We began with a nanobody lying against a putative transcriptional regulator from Cyanophyceae, the cyanobacteria. Every structure here, and every verdict on whether binding rose, fell or held, was computed rather than measured.

The target: MRLTTRATYSIRALLDLAMLGQVASVRAIAERQQIPAPYLEKLLIELRQAGLVCSQRGAQGGYRLARAPRRIPISAILAAVGESLDPLPAERAGAQQEGSADGLDWVTEALWRRIAQRVEQVLEETTLEDLYFDARSWQAAQSQGGGFVV

The starting nanobody: DVQLVESGGGLVQPGGSLRLSCAASGFTFSDYAMSWFRQAPGKEREFIGAITSTNGRTYYAVSEKGRFTISRDNSKNTLYLQMNSLRPEDTAVYYCAANKLGSGGSSEPNRIYWGQGTLVTVSS

Backbone model:
Amino acid sequence: MRLTTRATYSIRALLDLAMLGQVASVRAIAERQQIPAPYLEKLLIELRQAGLVCSQRGAQGGYRLARAPRRIPISAILAAVGESLDPLPAERAGAQQEGSADGLDWVTEALWRRIAQRVEQVLEETTLEDLYFDARSWQAAQSQGGGFVV
Amino acid sequence: DVQLVESGGGLVQPGGSLRLSCAASGFTFSDYAMSWFRQAPGKEREFIGAITSTNGRTYYAVSEKGRFTISRDNSKNTLYLQMNSLRPEDTAVYYCAANKLGSGGSSEPNRIYWGQGTLVTVSS
């Protein structure tokens, strides 16, 4: 189970905006975060449609967050770009349905659903503010403040 | 009117423990993430850890190796740093900071405030 490229780039872009604290062009975000600019443009449109960023037009235009980082759960970012962490092992475990005891099939399915519920809970409880301080902690371990790539 | 006042610093023996406090006033304490920094003589100010505003999660610099614990009491507008197994290398001025991340619009800017610091000396 892992984040997709769409989810990862979306989180990194929003975290870049959170750290910057102002409007930034797509090109500037893409360069700092090493995301292909055309791909990032598409993600930012989706994030804007979900109300997570605001756009500004003009020569000094770009994007900024629509809400403070503490009000942006990671689950909202994933939903904005049509992503979920639905575990794929359930599809591979589906081969167990070739006629084992029916009660045991329900037990393994219930276990899987319990795991999925915990994953969803973590994504809902974790905010962009949390990731900001995760990144801050990592930068401190490298003993250097400065430029930031997530 | 914003104030962050650290206290609890002093002289402590190696292996000892110390609890620092940071009393906050002049802003809505529960809206701010709170953090601790320290600065040893001749060194740059270094991040120790933080505690978030929303869910109270804590984040620590990895170099800490689990000796320090950050907590907050929103009813008392106070941030705490519990330091255990202190070493001479922990000798520094300890600072608290308050950080409110905004959306980047003019009505919700990023804000940060600093305390004056409290000296911790770890020496036999």

Numbering runs sequentially along each chain, with no antibody scheme applied. The binder's CDR2 loop sat on an acidic, helical patch, with Ser53 hydrogen-bonded to target Glu129 and with Asn55, Arg57 and Tyr59 gathered around target Asp130. Nearby, binder Ala33, Ala50 and Tyr59 surrounded target Phe133, while framework Phe37 and Phe47 leaned on target Arg136. CDR3 reached across to the target's stretch from Leu65 to Arg71.

Each step made substitutions in the best nanobody so far, which we'll call the template.

## Step 1: Position 103

Were the binder to take on Ser103 to Leu, the predicted result would be a loss of binding. Leucine kept the backbone hydrogen bond to target Leu65 and still touched Arg67, but no longer nestled against Leu65. Elsewhere, the salt bridge from binder Glu108 to target Arg71 disappeared, suggesting that the larger side chain had shifted the loop. We kept the template.

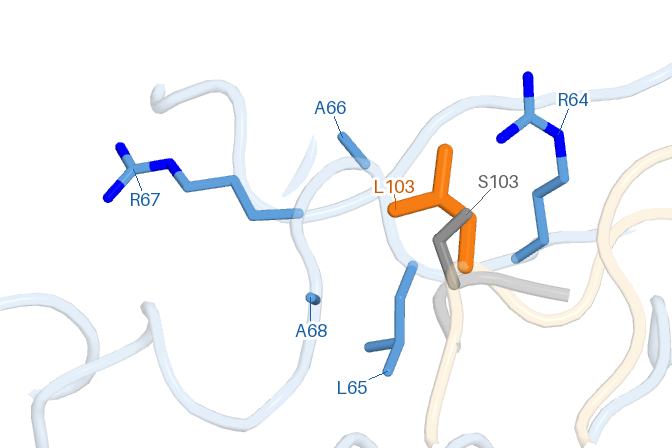
Ser103 to Leu beside target Leu65 and Arg67, with the old side chain gray, the new one orange and target residues blue. Only one of the repeated predictions is pictured each time, with dashes for its possible hydrogen bonds; the discussion ignores those that don't recur across predictions.

## Step 2: Positions 31, 53, 103 and 110

It was Asp31 to Glu, Ser53 to Asn, Ser103 to Leu and Asn110 to Gly that came next, and the result was a far looser predicted binder than the template. No reliable pose emerged, so there were no new contacts to read. Asp31 and Asn110 had only grazed the target, whereas Ser53 had bonded to target Glu129. Asparagine may have been too long for that spot, but its effect was not isolated.

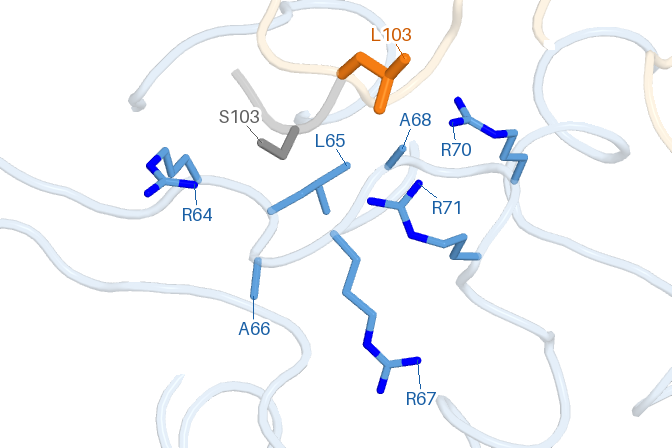
Ser103 to Leu, laid onto the earlier pose near target Leu65 and Arg67.

## Step 3: Positions 31, 53, 59 and 103

Put simply, Asp31 to Tyr, Ser53 to Tyr, Tyr59 to Asn and Ser103 to Thr made the modelled binder stick far less tightly. It could not be placed with confidence. The set put a bulky ring where a small hydroxyl had met target Glu129, and removed the ring that had covered target Asp130, Phe133 and Asp134. Either could have hurt.

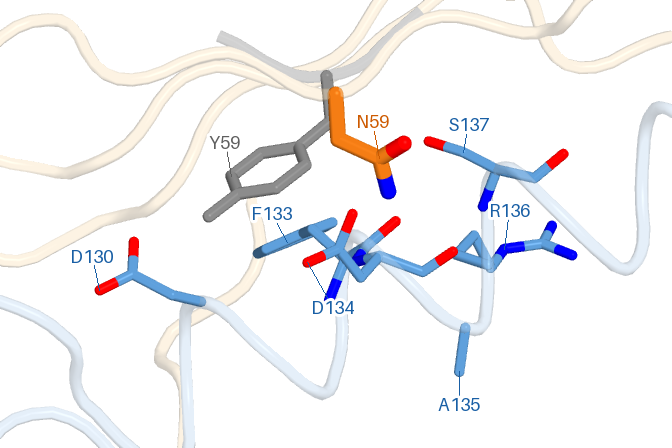
Tyr59 to Asn, overlaid on the earlier pose with target Asp130, Phe133 and Asp134.

## Step 4: Positions 31 and 104

Were we to adopt Asp31 to Met and Gly104 to Thr, we would expect a large loss of binding. Asp31 had brushed target Arg70, and Gly104 had skimmed target Gly21, Gln22 and Arg64. Such faint contacts did not explain the drop, and the variant gave no dependable pose.

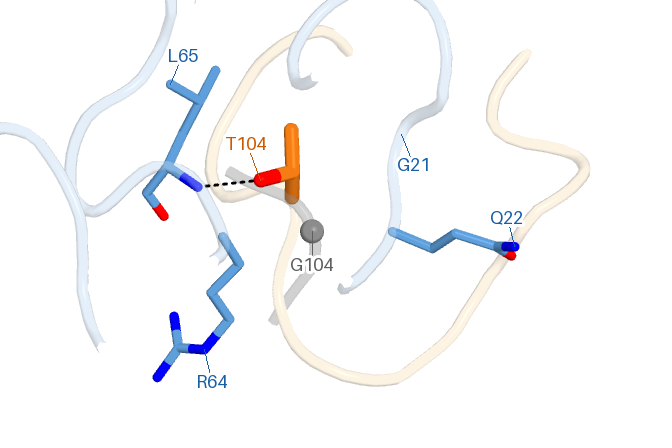
Gly104 to Thr near target Gly21, Gln22 and Arg64.

## Step 5: Positions 105, 108, 110 and 111

It was Gly105 to Leu, Glu108 to Gly, Asn110 to Pro and Arg111 to Gln that were evaluated here, and computed binding was far looser than the template's. The placement was uncertain. Glycine could not supply Glu108's salt bridge to target Arg71, and proline restricts the backbone, so either lost charge pairing or a reshaped CDR3 was plausible.

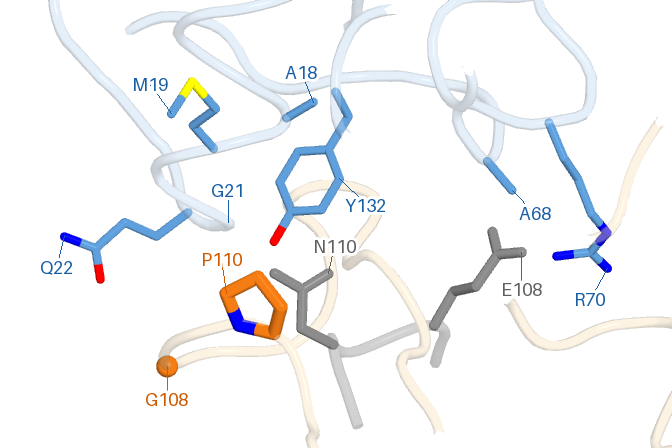
Asn110 to Pro and Glu108 to Gly, with target Ala18, Gly21 and Arg70.

## Step 6: Positions 102 and 108

In short, Gly102 to Tyr with Glu108 to Gly greatly weakened the predicted grip. With no trustworthy pose, we had only the old contacts to go on. The partner of target Arg71 was again removed, and a large ring replaced a glycine lying just off target Leu65, Ala68 and Pro69, where room may have been scarce.

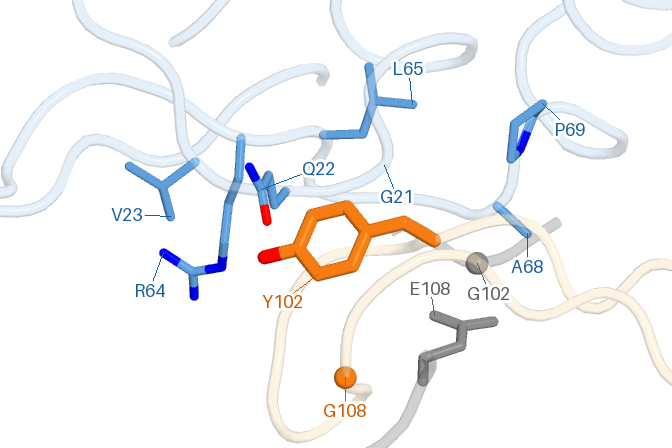
Gly102 to Tyr and Glu108 to Gly, with target Leu65, Ala68 and Pro69.

## Step 7: Positions 101 and 104

Were the binder to carry Leu101 to Phe and Gly104 to Thr, its predicted binding would fall. Leucine had rested against target Pro69, Glu129 and Tyr132, and phenylalanine kept only Pro69 and Tyr132. Threonine added a hydrogen bond to the backbone of target Ala66, and other bonds appeared elsewhere, but binder Ser103 lost its backbone bond to target Leu65. The new contacts apparently did not repay the disturbance.

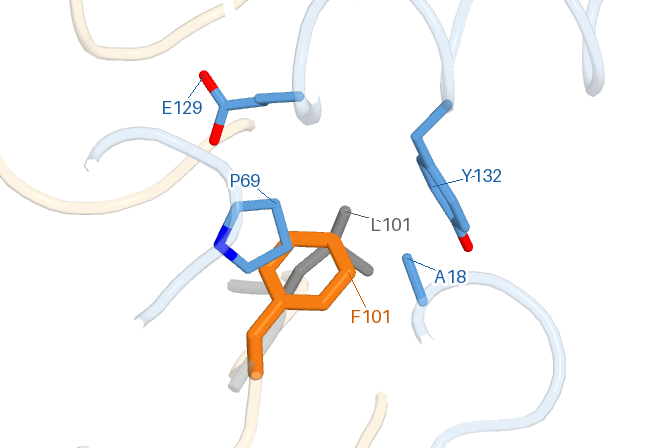
Leu101 to Phe among target Pro69, Glu129 and Tyr132.

## Step 8: Positions 53, 57, 59 and 101

It was Ser53 to Asp, Arg57 to Ile, Tyr59 to Phe and Leu101 to Asn that were tested together, giving a much looser modelled binder. No convincing pose was found, though the chemistry suggested reasons. A negative charge arrived at the position facing target Glu129, side chains that had bonded to target Asp130 lost their polar groups, and a greasy contact with target Pro69 and Tyr132 turned polar.

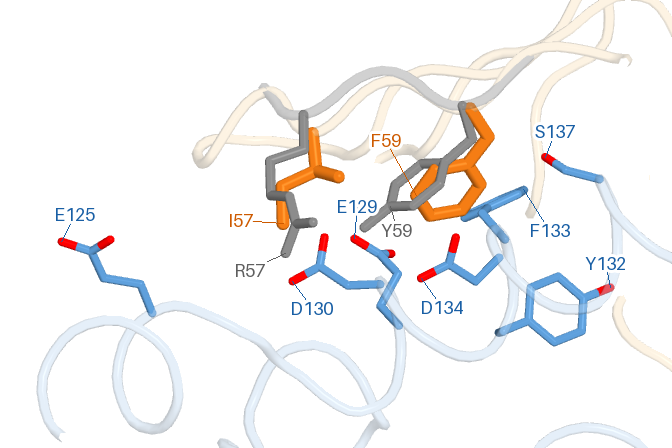
Tyr59 to Phe and Arg57 to Ile, laid onto the earlier pose by target Asp130, Phe133 and Asp134.

## Step 9: Position 50

Put simply, Ala50 to Ile made the binder stick less tightly in the prediction. Both side chains touched target Phe133. With isoleucine, however, binder Phe47 lost contact with target Ser137 and Ala140, and binder Tyr59 lost a hydrogen bond to target Asp130. The extra bulk probably propped these neighbours away from the helix.

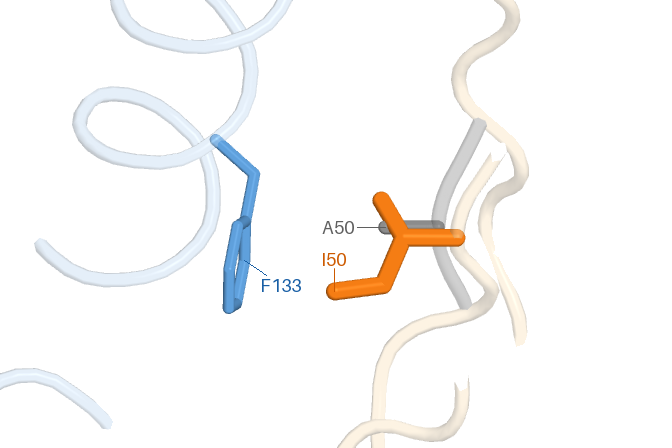
Ala50 to Ile against target Phe133.

## Step 10: Positions 59 and 101

Were the binder to take on Tyr59 to Ser and Leu101 to Ile, we would expect about the same binding. Serine gave up tyrosine's bonds to target Asp130, but bonded to Asp134 and still touched Phe133. Isoleucine kept target Pro69 and Tyr132 while trading Glu129 for Phe133. Binder Arg57 also lost its salt bridge. Gains and losses seemed to cancel, and the starting design remained the template.

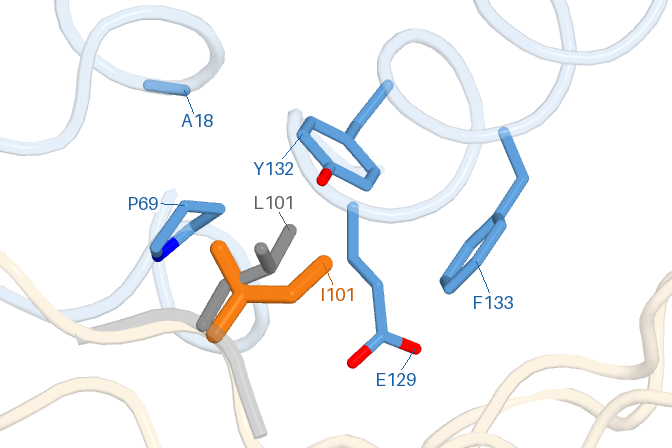
Leu101 to Ile with target Pro69, Tyr132 and Phe133.

## Step 11: Position 102

It was Gly102 to Ile alone that was evaluated, and the binder was predicted to be far looser than the template. Glycine had made only glancing contact around target Ala68 and Pro69, yet replacing it left no credible pose. Together with step 6, this suggested that the loop needed glycine's small size or its backbone freedom.

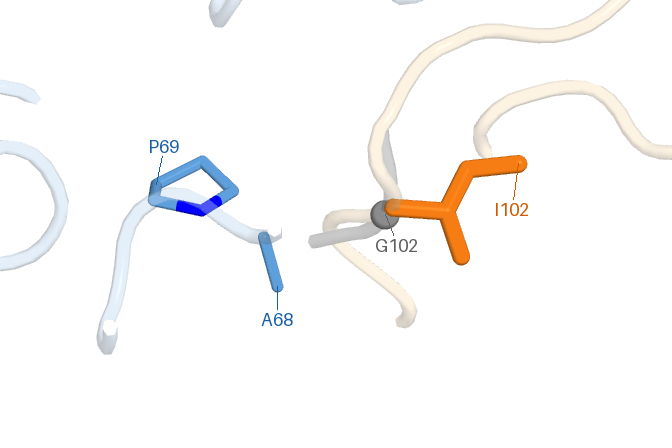
Gly102 to Ile beside target Ala68 and Pro69.

## Step 12: Positions 55 and 100

In plain terms, Asn55 to Asp with Lys100 to Asn made the computed hold much weaker. The pose was unresolved. Replacing Lys100 removed a positive charge near target Arg70, which should ease repulsion. But Asn55 had bonded to target Asp130 and the backbone of Glu125, and aspartate would swap a hydrogen-bond donor for a negative charge among acids. That seemed the likelier cause.

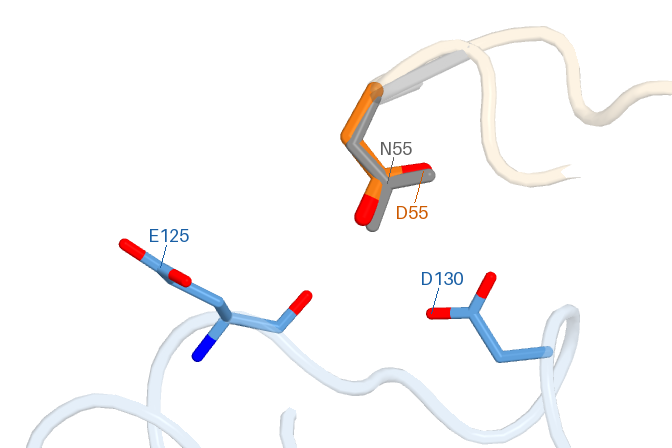
Asn55 to Asp, overlaid on the earlier pose near target Glu125 and Asp130.

## Step 13: Positions 54 and 105

Were the binder to take on Thr54 to Val and Gly105 to Ser, the predicted result would be an improvement in binding. Valine, shaped like threonine but nonpolar, stayed against target Arg70. Serine settled onto target Arg64, which glycine had hardly reached. Arginine's long side chain offers a surface to lean on, so either substitution could have helped. Binder Asn110 also bonded to the backbone of target Ala18, though it had done so in steps 1 and 7 too. Both substitutions entered the template.

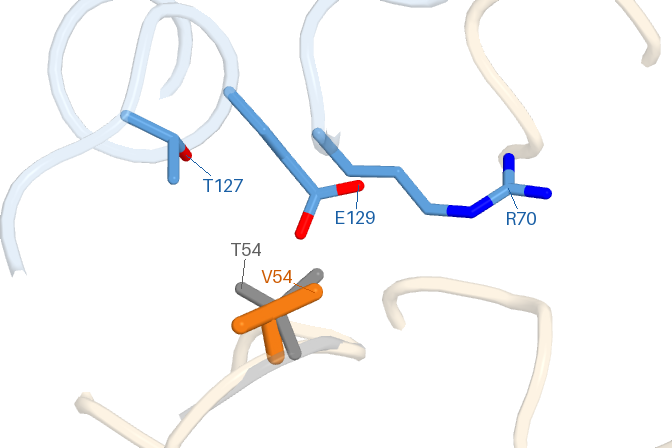
Thr54 to Val near target Arg70, Thr127 and Glu129.

## Step 14: Positions 52, 57, 101 and 104

It was Thr52 to Lys, Arg57 to His, Leu101 to Val and Gly104 to Gln that followed, and predicted binding was far looser than the new template's. Thr52 and Arg57 had both met target Asp130, and Leu101 had reached target Pro69 and Tyr132. Crowding in CDR2 or a shortened reach in CDR3 was possible, but without a reliable pose the cause stayed open.

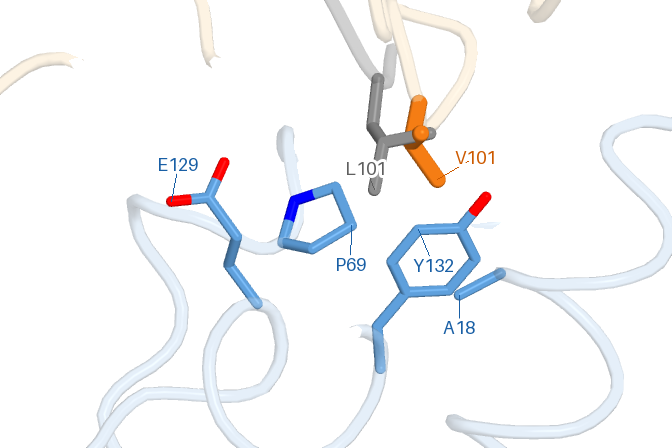
Leu101 to Val with target Pro69, Glu129 and Tyr132.

## Step 15: Position 99

Put simply, Asn99 to Phe made the modelled binder stick less tightly. Asparagine had only brushed target Tyr132 and Phe133, while the ring lay against Phe133, Phe148 and Val150. Meanwhile, binder Phe47 lost target Arg136, and binder Val62 lost contacts with target Ser137 and Trp138. The local gain may have come at the framework's expense, and the template stayed as it was.

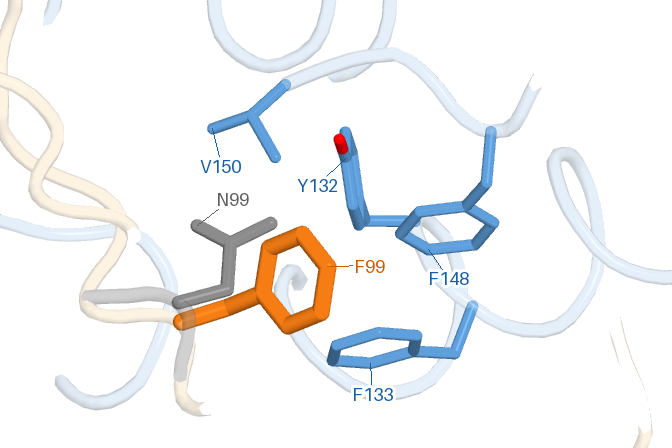
Asn99 to Phe among target Phe133, Phe148 and Val150.

## Step 16: Position 57

Were we to adopt Arg57 to Asn, we would expect better binding. Arginine had formed a salt bridge with target Asp130 and a hydrogen bond to Thr126. Asparagine simply hydrogen-bonded to Asp130, and binder Asn99 now rested on target Phe133. A compact donor perhaps fitted better than a long, flexible one, although the contacts alone did not explain the gain. Asn57 joined the template.

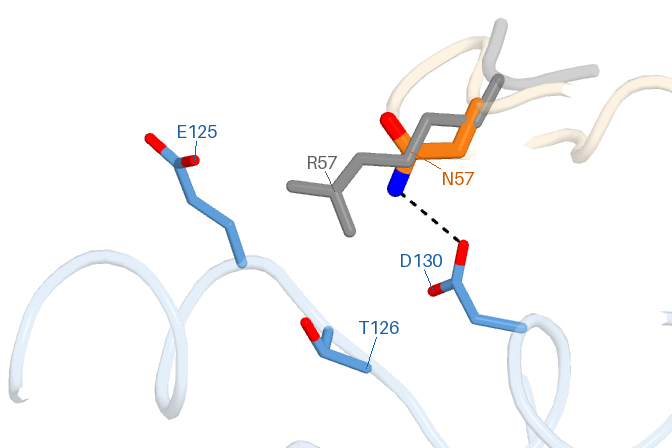
Arg57 to Asn beside target Thr126 and Asp130.

## Step 17: Positions 99, 100, 110 and 112

It was Asn99 to Phe, Lys100 to Asn, Asn110 to Ser and Ile112 to Glu that were evaluated, and the result was a tighter predicted binder than the template. Phe99 kept asparagine's contact with target Phe133 and added Arg136, both good partners for an aromatic ring. Neutral Asn100 removed the like charge near target Arg70. Ser110 made no lasting contact, where asparagine had grazed target Ala18 and Gly21, and Glu112, like isoleucine, scarcely reached target Val150.

Phe99 alone had lowered predicted binding in step 15, where it sat differently, so its value probably depended on its companions or on Asn57. No single substitution could take the credit, and all four were carried forward.

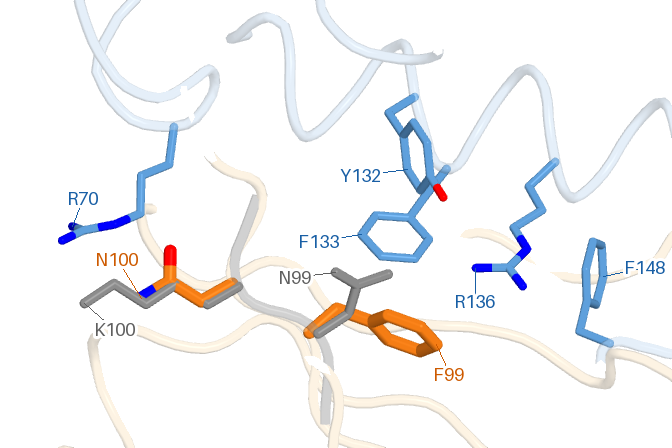
Asn99 to Phe and Lys100 to Asn, with target Arg70, Phe133 and Arg136.

## What the target wanted

The best design overall carried Thr54 to Val, Arg57 to Asn, Asn99 to Phe, Lys100 to Asn, Gly105 to Ser, Asn110 to Ser and Ile112 to Glu. It was predicted to bind far better than the start, with a confidently modelled interface.

Its sequence: DVQLVESGGGLVQPGGSLRLSCAASGFTFSDYAMSWFRQAPGKEREFIGAITSVNGNTYYAVSEKGRFTISRDNSKNTLYLQMNSLRPEDTAVYYCAAFNLGSGSSSEPSREYWGQGTLVTVSS

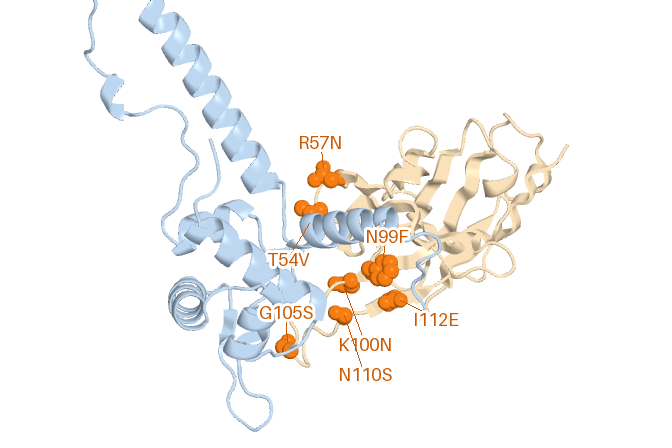
The whole final complex, with the target pale blue, the binder pale orange and side chains that differ from the start as orange spheres.

Facing target Glu125, Glu129 and Asp130, the predictions favored compact, neutral hydrogen-bond donors: binder Ser53, Asn55 and Asn57. Around target Phe133 and Arg136, they favored a small Ala50 amid the binder's aromatic Phe47, Tyr59 and, in the final context, Phe99. Serine at 59 was tolerated alongside Ile101.

In CDR3, they favored leucine or isoleucine at 101 against target Pro69 and Tyr132, glycine at 102, Ser103 paired with the backbone of target Leu65, and Glu108 opposite target Arg71. Binder Val54 and Ser105, favored as a pair, supplied modest side chains against target Arg70 and Arg64.

The predictions argued most directly against added bulk at binder positions 50, 102 and 103. Less certainly, since those substitutions came in groups, they also disfavored replacing Gly104, removing Glu108, or placing negative charge at 53 or 55, opposite the target's acidic patch.